The target was farnesyl diphosphate synthase from Betaproteobacteria.

Target sequence: MPCMDDDDLRRGKPSCHKQYDDATALLVGDALQSLAFDVLSQPQLTKQASQQVSMLSILAKASGSSGMAGGQAIDLESVGKVLTQTELENMHSLKTGALIQAAVLLGAMDGSELEIIAVKKYAACIGLAFQVVDDILDVEADTSTLGKTAGKDADSNKPTYVSILGLAQAKQHAQQLYSDAVAALTPFGEKAKRLRELADFIMQRSF

Starting nanobody, numbered sequentially along the chain: QVQLVESGGGLVQPGRSLRLSCAASGYEVSYYAHAWYRQAPGKQRELVASIFTGGRTNYADSVKGRFTISRDNGKNTVYLQMNSLKPEDTAVYYCNVRFSNYWGQGTQVTVSS

Predicted starting complex, target first:
Amino acid sequence: MPCMDDDDLRRGKPSCHKQYDDATALLVGDALQSLAFDVLSQPQLTKQASQQVSMLSILAKASGSSGMAGGQAIDLESVGKVLTQTELENMHSLKTGALIQAAVLLGAMDGSELEIIAVKKYAACIGLAFQVVDDILDVEADTSTLGKTAGKDADSNKPTYVSILGLAQAKQHAQQLYSDAVAALTPFGEKAKRLRELADFIMQRSF
Amino acid sequence: QVQLVESGGGLVQPGRSLRLSCAASGYEVSYYAHAWYRQAPGKQRELVASIFTGGRTNYADSVKGRFTISRDNGKNTVYLQMNSLKPEDTAVYYCNVRFSNYWGQGTQVTVSS
Repeated sequence: MPCMDDDDLRRGKPSCHKQYDDATALLVGDALQSLAFDVLSQPQLTKQASQQVSMLSILAKASGSSGMAGGQAIDLESVGKVLTQTELENMHSLKTGALIQAAVLLGAMDGSELEIIAVKKYAACIGLAFQVVDDILDVEADTSTLGKTAGKDADSNKPTYVSILGLAQAKQHAQQLYSDAVAALTPFGEKAKRLRELADFIMQRSF
Repeated sequence: QVQLVESGGGLVQPGRSLRLSCAASGYEVSYYAHAWYRQAPGKQRELVASIFTGGRTNYADSVKGRFTISRDNGKNTVYLQMNSLKPEDTAVYYCNVRFSNYWGQGTQVTVSS
């Protein structure tokens, strides 16, 4: 079967090219997840086998039904529904936040109990802030490029922070999450320089 | 305990320069983003410039190319270098820890012949 390969087929309608791109993207995601477990299971990754098992468990829980995959399921079920802010944040904490938290925990395995608590708070705040800023950027891009989006197809049929809170309150929420994330890093001093830069990167995309 | 103290304002002729300083105490300036705001009489407070912890800066369109925000972590101080000043730059300038309620008292800048 011939596949069309021009600009209007790439812009958002289902096509042979669109379907193959989606399937390839899914396989890349599957392979990257398996690669992460391959890396974590390498011989002598850590001095203690029990620490290595703990790292594998962190990634597995963050990837599975109690983490990212569970969040994806909630996201799919939420199409066309009205969510409260609490429900939206519960979904994003799983869909996006669980893997962000896992990555932070894997990097902080040698940290004190207080350091681990602090980076968990940072990760939770940053995971939500990332999504709030993405929702703001989507609305601001539509306004500057296309004016008001024609038809409700551009709403993606999913609740967003902007659709729930309004643009002004979504911006205030992003600022509060950023402030909380940066405050969590205070005890680390200079050691958290890169984490502060990551928080800044999230905000400077829209602020 | 957190304090921000602005200085360096004053009366200057158009085309001249000023450097504002924001001396911070009670925290490390390197850990937070900072901003300069200004408020002209009868107008709303507006963002002039900001600097993030990694050093990236943003500017209002009205001051781009003329103003430069910077910081000196050793002196725990944030600066605003204001070049080619115009009468419309006349305002009270405020230092702020970005995204917070921590503000300085403000310093008056008046650009007039």

All structures and changes in binding described here were computational predictions, not measurements.

The first round introduced F52M into CDR2 of the nanobody and was predicted to weaken binding. F52 had lain against D200 and Q204 on a target helix, whereas the methionine variant could not be placed reliably. A flat, rigid ring may have covered these side chains better than a flexible chain could. The starting sequence remained the working design.

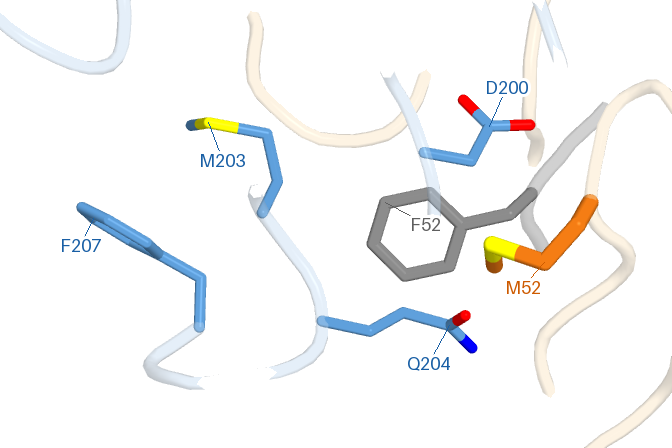
F52M beside target residues D200, M203, Q204 and F207, with the old side chain in gray, the new one in orange and the target's residues in blue. Only one of the repeated predictions is pictured each time, with dashes for its possible hydrogen bonds; the discussion ignores those that don't recur across predictions.

In round 2, N101G in CDR3 left predicted affinity essentially unchanged. Neither asparagine nor glycine made lasting contact with the target, so removing the side chain had no evident interaction to disturb. The substitution was not kept.

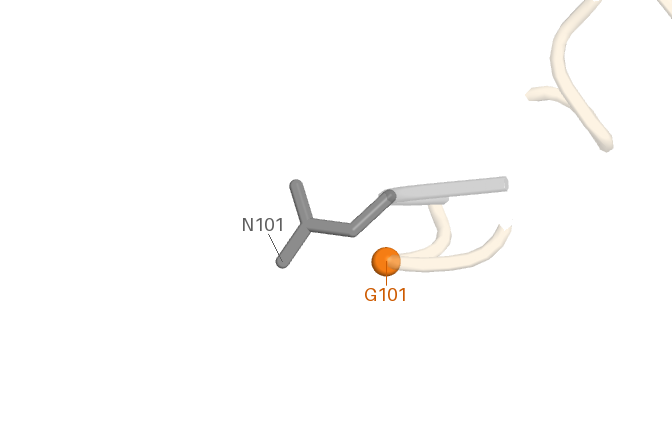
N101G, with no target residue close enough to be drawn.

Round 3 tested F99M, also in CDR3, and the modelled interface deteriorated sharply. F99 had nestled against target residues Q175, Y178, M203 and F207, a patch rich in aromatic and nonpolar surface. With methionine, the arrangement of the complex became uncertain. Since methionine is also hydrophobic, the result suggested that the shape and aromatic character of the ring mattered, and F99 was retained.

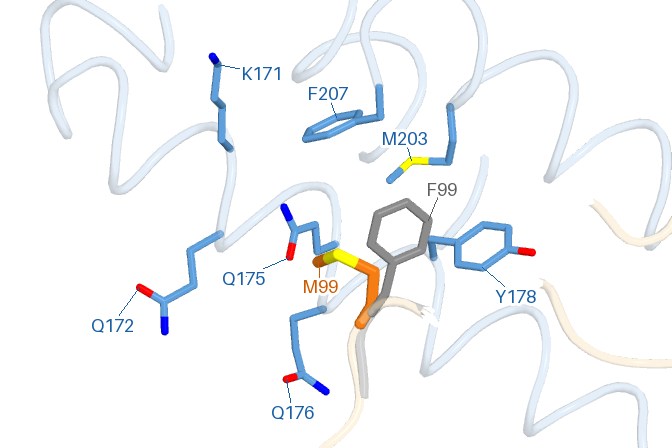
F99M laid onto the earlier design's pose, with target residues K171, Q172, Q175, Q176, Y178, M203 and F207.

F52Q, in round 4, ranked worse than the working design and was discarded. Glutamine could in principle have hydrogen-bonded to the target's D200 or Q204, but no dependable binding geometry emerged. Both a nonpolar and a polar chain had now fallen short of phenylalanine, which pointed to the ring itself as the useful feature.

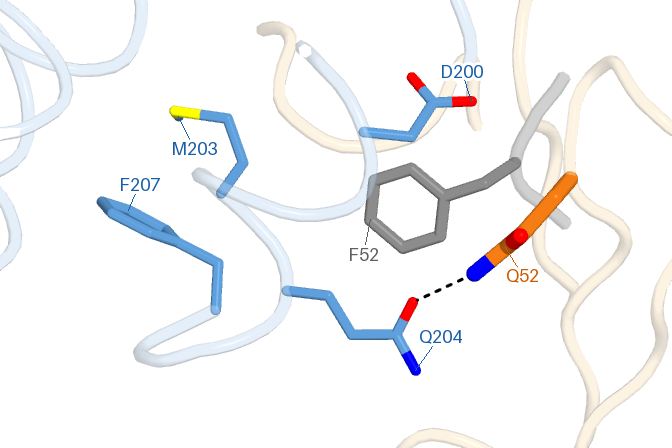
F52Q with target residues D200, M203, Q204 and F207.

Round 5 placed Y31R in CDR1, at a large predicted loss. The tyrosine had rested against the target's loop residue G189 and against R196, and the arginine variant had no well-defined position on the target. Losing the ring probably removed a good packing surface, and a positive charge near R196 may have added repulsion. Y31 stayed.

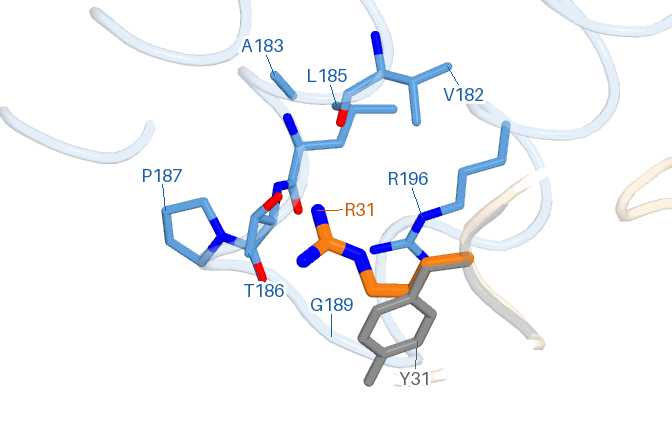
Y31R laid onto the earlier design's pose, with target residues V182, A183, L185, T186, P187, G189 and R196.

With N58R in CDR2, round 6 ranked about level with the working design. N58 had hydrogen-bonded to the backbone of the target's terminal F207. Arginine preserved that interaction and also reached the backbone of Q204, while the nanobody's Y31 picked up contact with target E190. The position evidently tolerated a longer hydrogen-bond donor, but the extra contacts brought no clear predicted benefit, and asparagine was kept.

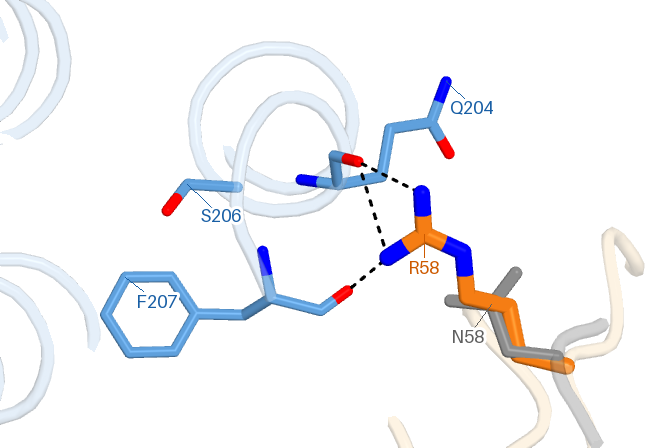
N58R with target residues Q204, S206 and F207.

In round 7, Y32E in CDR1 was predicted to weaken binding severely. Y32 had done two jobs on a target helix, covering V182 and hydrogen-bonding to T186. The glutamate variant yielded no trustworthy complex and was dropped. A charged carboxylate was probably a poor replacement for a ring lying over valine.

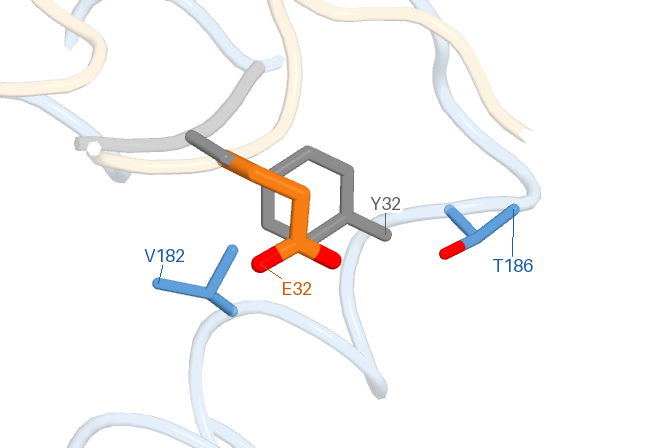
Y32E with target residues V182 and T186.

Predicted affinity was also much lower with T53H, the CDR2 substitution of round 8. T53 had leaned on the target's R196 and hydrogen-bonded to D200 through both its backbone and its hydroxyl. No reliable placement was found with histidine, whose larger ring may have been unable to fit the space and reproduce that close geometry. Threonine was retained.

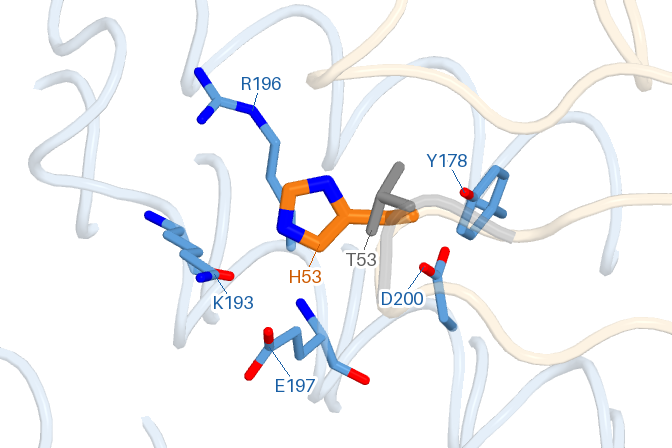
T53H laid onto the earlier design's pose, with target residues Y178, K193, R196, E197 and D200.

Round 9 returned to CDR1 with Y31N, which ranked far worse and was rejected. In place of the tyrosine's contacts with target G189 and R196, there was again only an uncertain complex. Asparagine is neutral, so charge repulsion could not account for both results at this position. Loss of the broad aromatic surface was the likelier common cause.

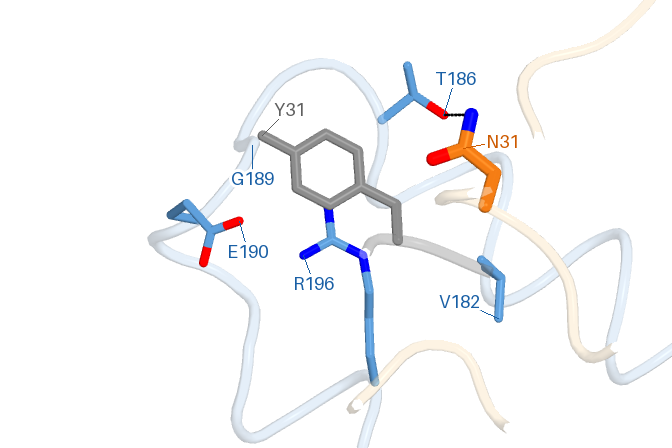
Y31N with target residues V182, T186, G189, E190 and R196.

In round 10, R98G in CDR3 produced a predicted gain. The arginine had only grazed the target's F207, and the glycine only brushed Y178 and S179, so the main changes lay elsewhere. The nanobody's Y31 gained packing and a hydrogen bond with target E190, and framework residue L47 came to rest on target F207. In exchange, N58 lost its hydrogen bond to the F207 backbone and F99 lost contact with M203. Removing a bulky side chain that contributed little may have let the nanobody settle differently. The R98G variant became the working design.

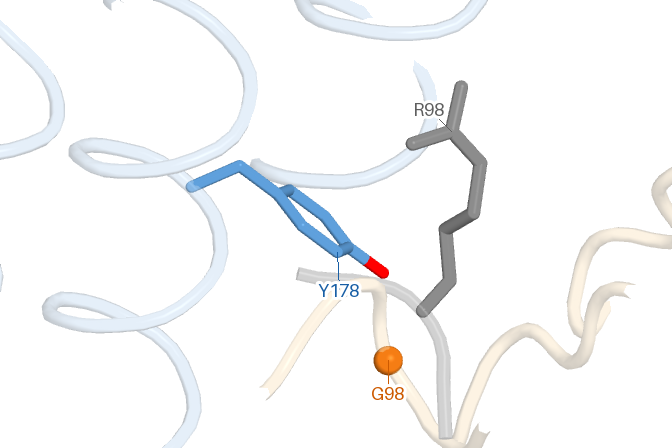
R98G, with the old binder laid onto the new pose and target residue Y178 shown.

Adding S100E to CDR3 in round 11 caused a marked deterioration of the modelled interface. Serine had made only glancing contact with the target's S179, and the glutamate variant could not be positioned with confidence. So slight a contact did not explain the loss, although a larger, charged side chain may have been hard to accommodate against the helix. S100 was kept.

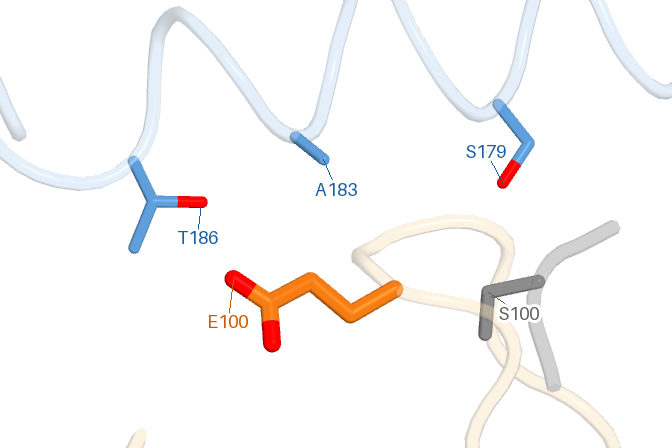
S100E laid onto the earlier design's pose, with target residues S179, A183 and T186.

Round 12 introduced G54K into CDR2 and was predicted to strengthen binding. The backbone of G54 had hydrogen-bonded to target D200 in the starting complex, but in the working design this glycine had no persistent contact. Lysine reached the target's E197 and lay against it. The added surface and complementary charge plausibly helped, although no salt bridge was identified. The working design now carried R98G+G54K.

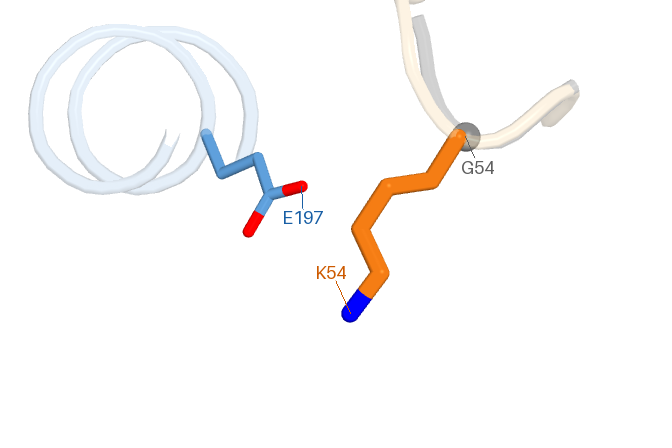
G54K with target residue E197.

F99N, in round 13, gave a large predicted loss and was set aside. In the working design, F99 had been in contact with target Q175, Y178 and F207, whereas asparagine left the binding geometry unresolved. Together with the methionine result, this suggested that the patch called for a large aromatic side chain.

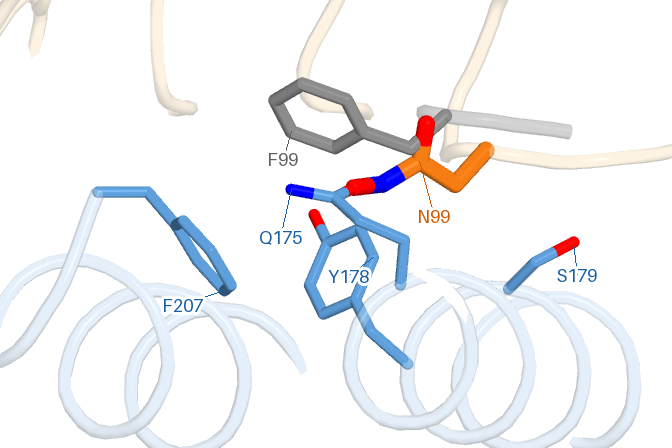
F99N with target residues Q175, Y178, S179 and F207.

Round 14 repeated N101G, now on top of R98G+G54K, and the modelled interface improved. Position 101 still made no stable contact with either residue in place. Elsewhere, the nanobody's S50 gained a hydrogen bond to the backbone of target F207, and N58 formed hydrogen bonds to the backbones of Q204 and F207, while T53 lost its packing against D200. The effect therefore appeared indirect, perhaps arising from greater freedom in CDR3. The contrast with round 2 suggested that it depended on one or both earlier substitutions. N101G joined the working design.

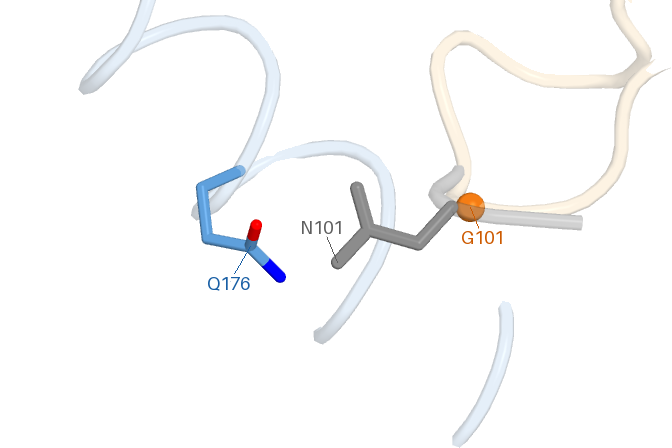
N101G with target residue Q176.

In round 15, N58F led to much lower predicted affinity. Asparagine had touched the target's F207 and hydrogen-bonded to the backbones of Q204 and F207. Phenylalanine lay against S206 and F207 but could form neither bond. The nanobody's L47 and F99 also lost contact with F207, although T53 regained its packing on D200. Since arginine had been tolerated in the starting background, the lack of a hydrogen-bond donor, perhaps with crowding by the rigid ring, was a likelier cause than size alone. N58 was retained.

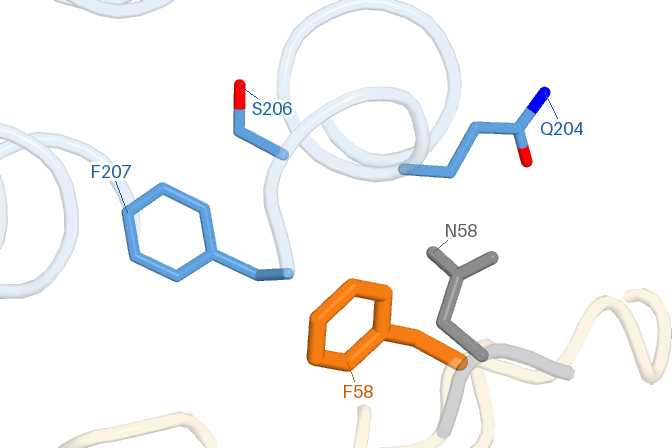
N58F with target residues Q204, S206 and F207.

The best design overall was thus G54K+R98G+N101G, which ranked far better than the starting nanobody and had a confidently predicted interface.

Final sequence: QVQLVESGGGLVQPGRSLRLSCAASGYEVSYYAHAWYRQAPGKQRELVASIFTKGRTNYADSVKGRFTISRDNGKNTVYLQMNSLKPEDTAVYYCNVGFSGYWGQGTQVTVSS

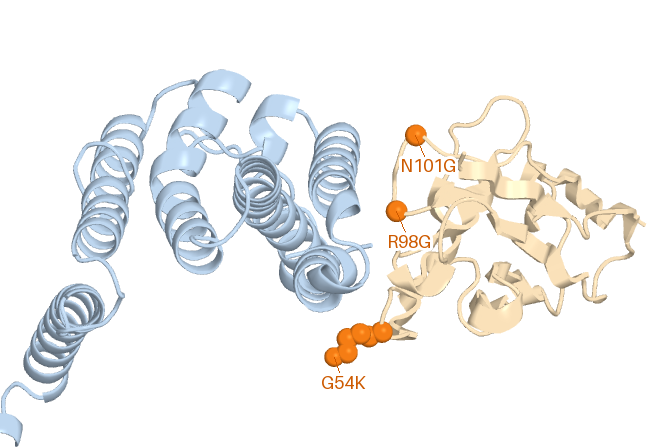
The whole final complex, with the target in pale blue, the nanobody in pale orange and the side chains that differ from the start as orange spheres.

Against this target, the predictions favored aromatic side chains at four nanobody positions. In the final model, F99 met target Q175, Y178, M203 and F207, and F52 covered D200, M203, Q204 and F207. Y31 spanned G189, E190 and R196, and Y32 lay over V182. Every non-aromatic replacement tried at these positions was predicted to weaken binding.

Around the rings, the predictions favored a compact hydroxyl-bearing residue at 53 for target D200, a lysine at 54 beside E197, and a hydrogen-bond donor at 58 for the backbone near the target's C-terminus. The nanobody's Y37, L47, S50 and R56 added contacts with Q175, Q204 and F207 but were not varied. In CDR3, glycine was preferred at 98 and, once the other two substitutions were present, at 101. The changes to avoid, according to the predictions, were removing any of the four rings, introducing a ring at 53 or 58, and replacing the small serine at 100 with glutamate.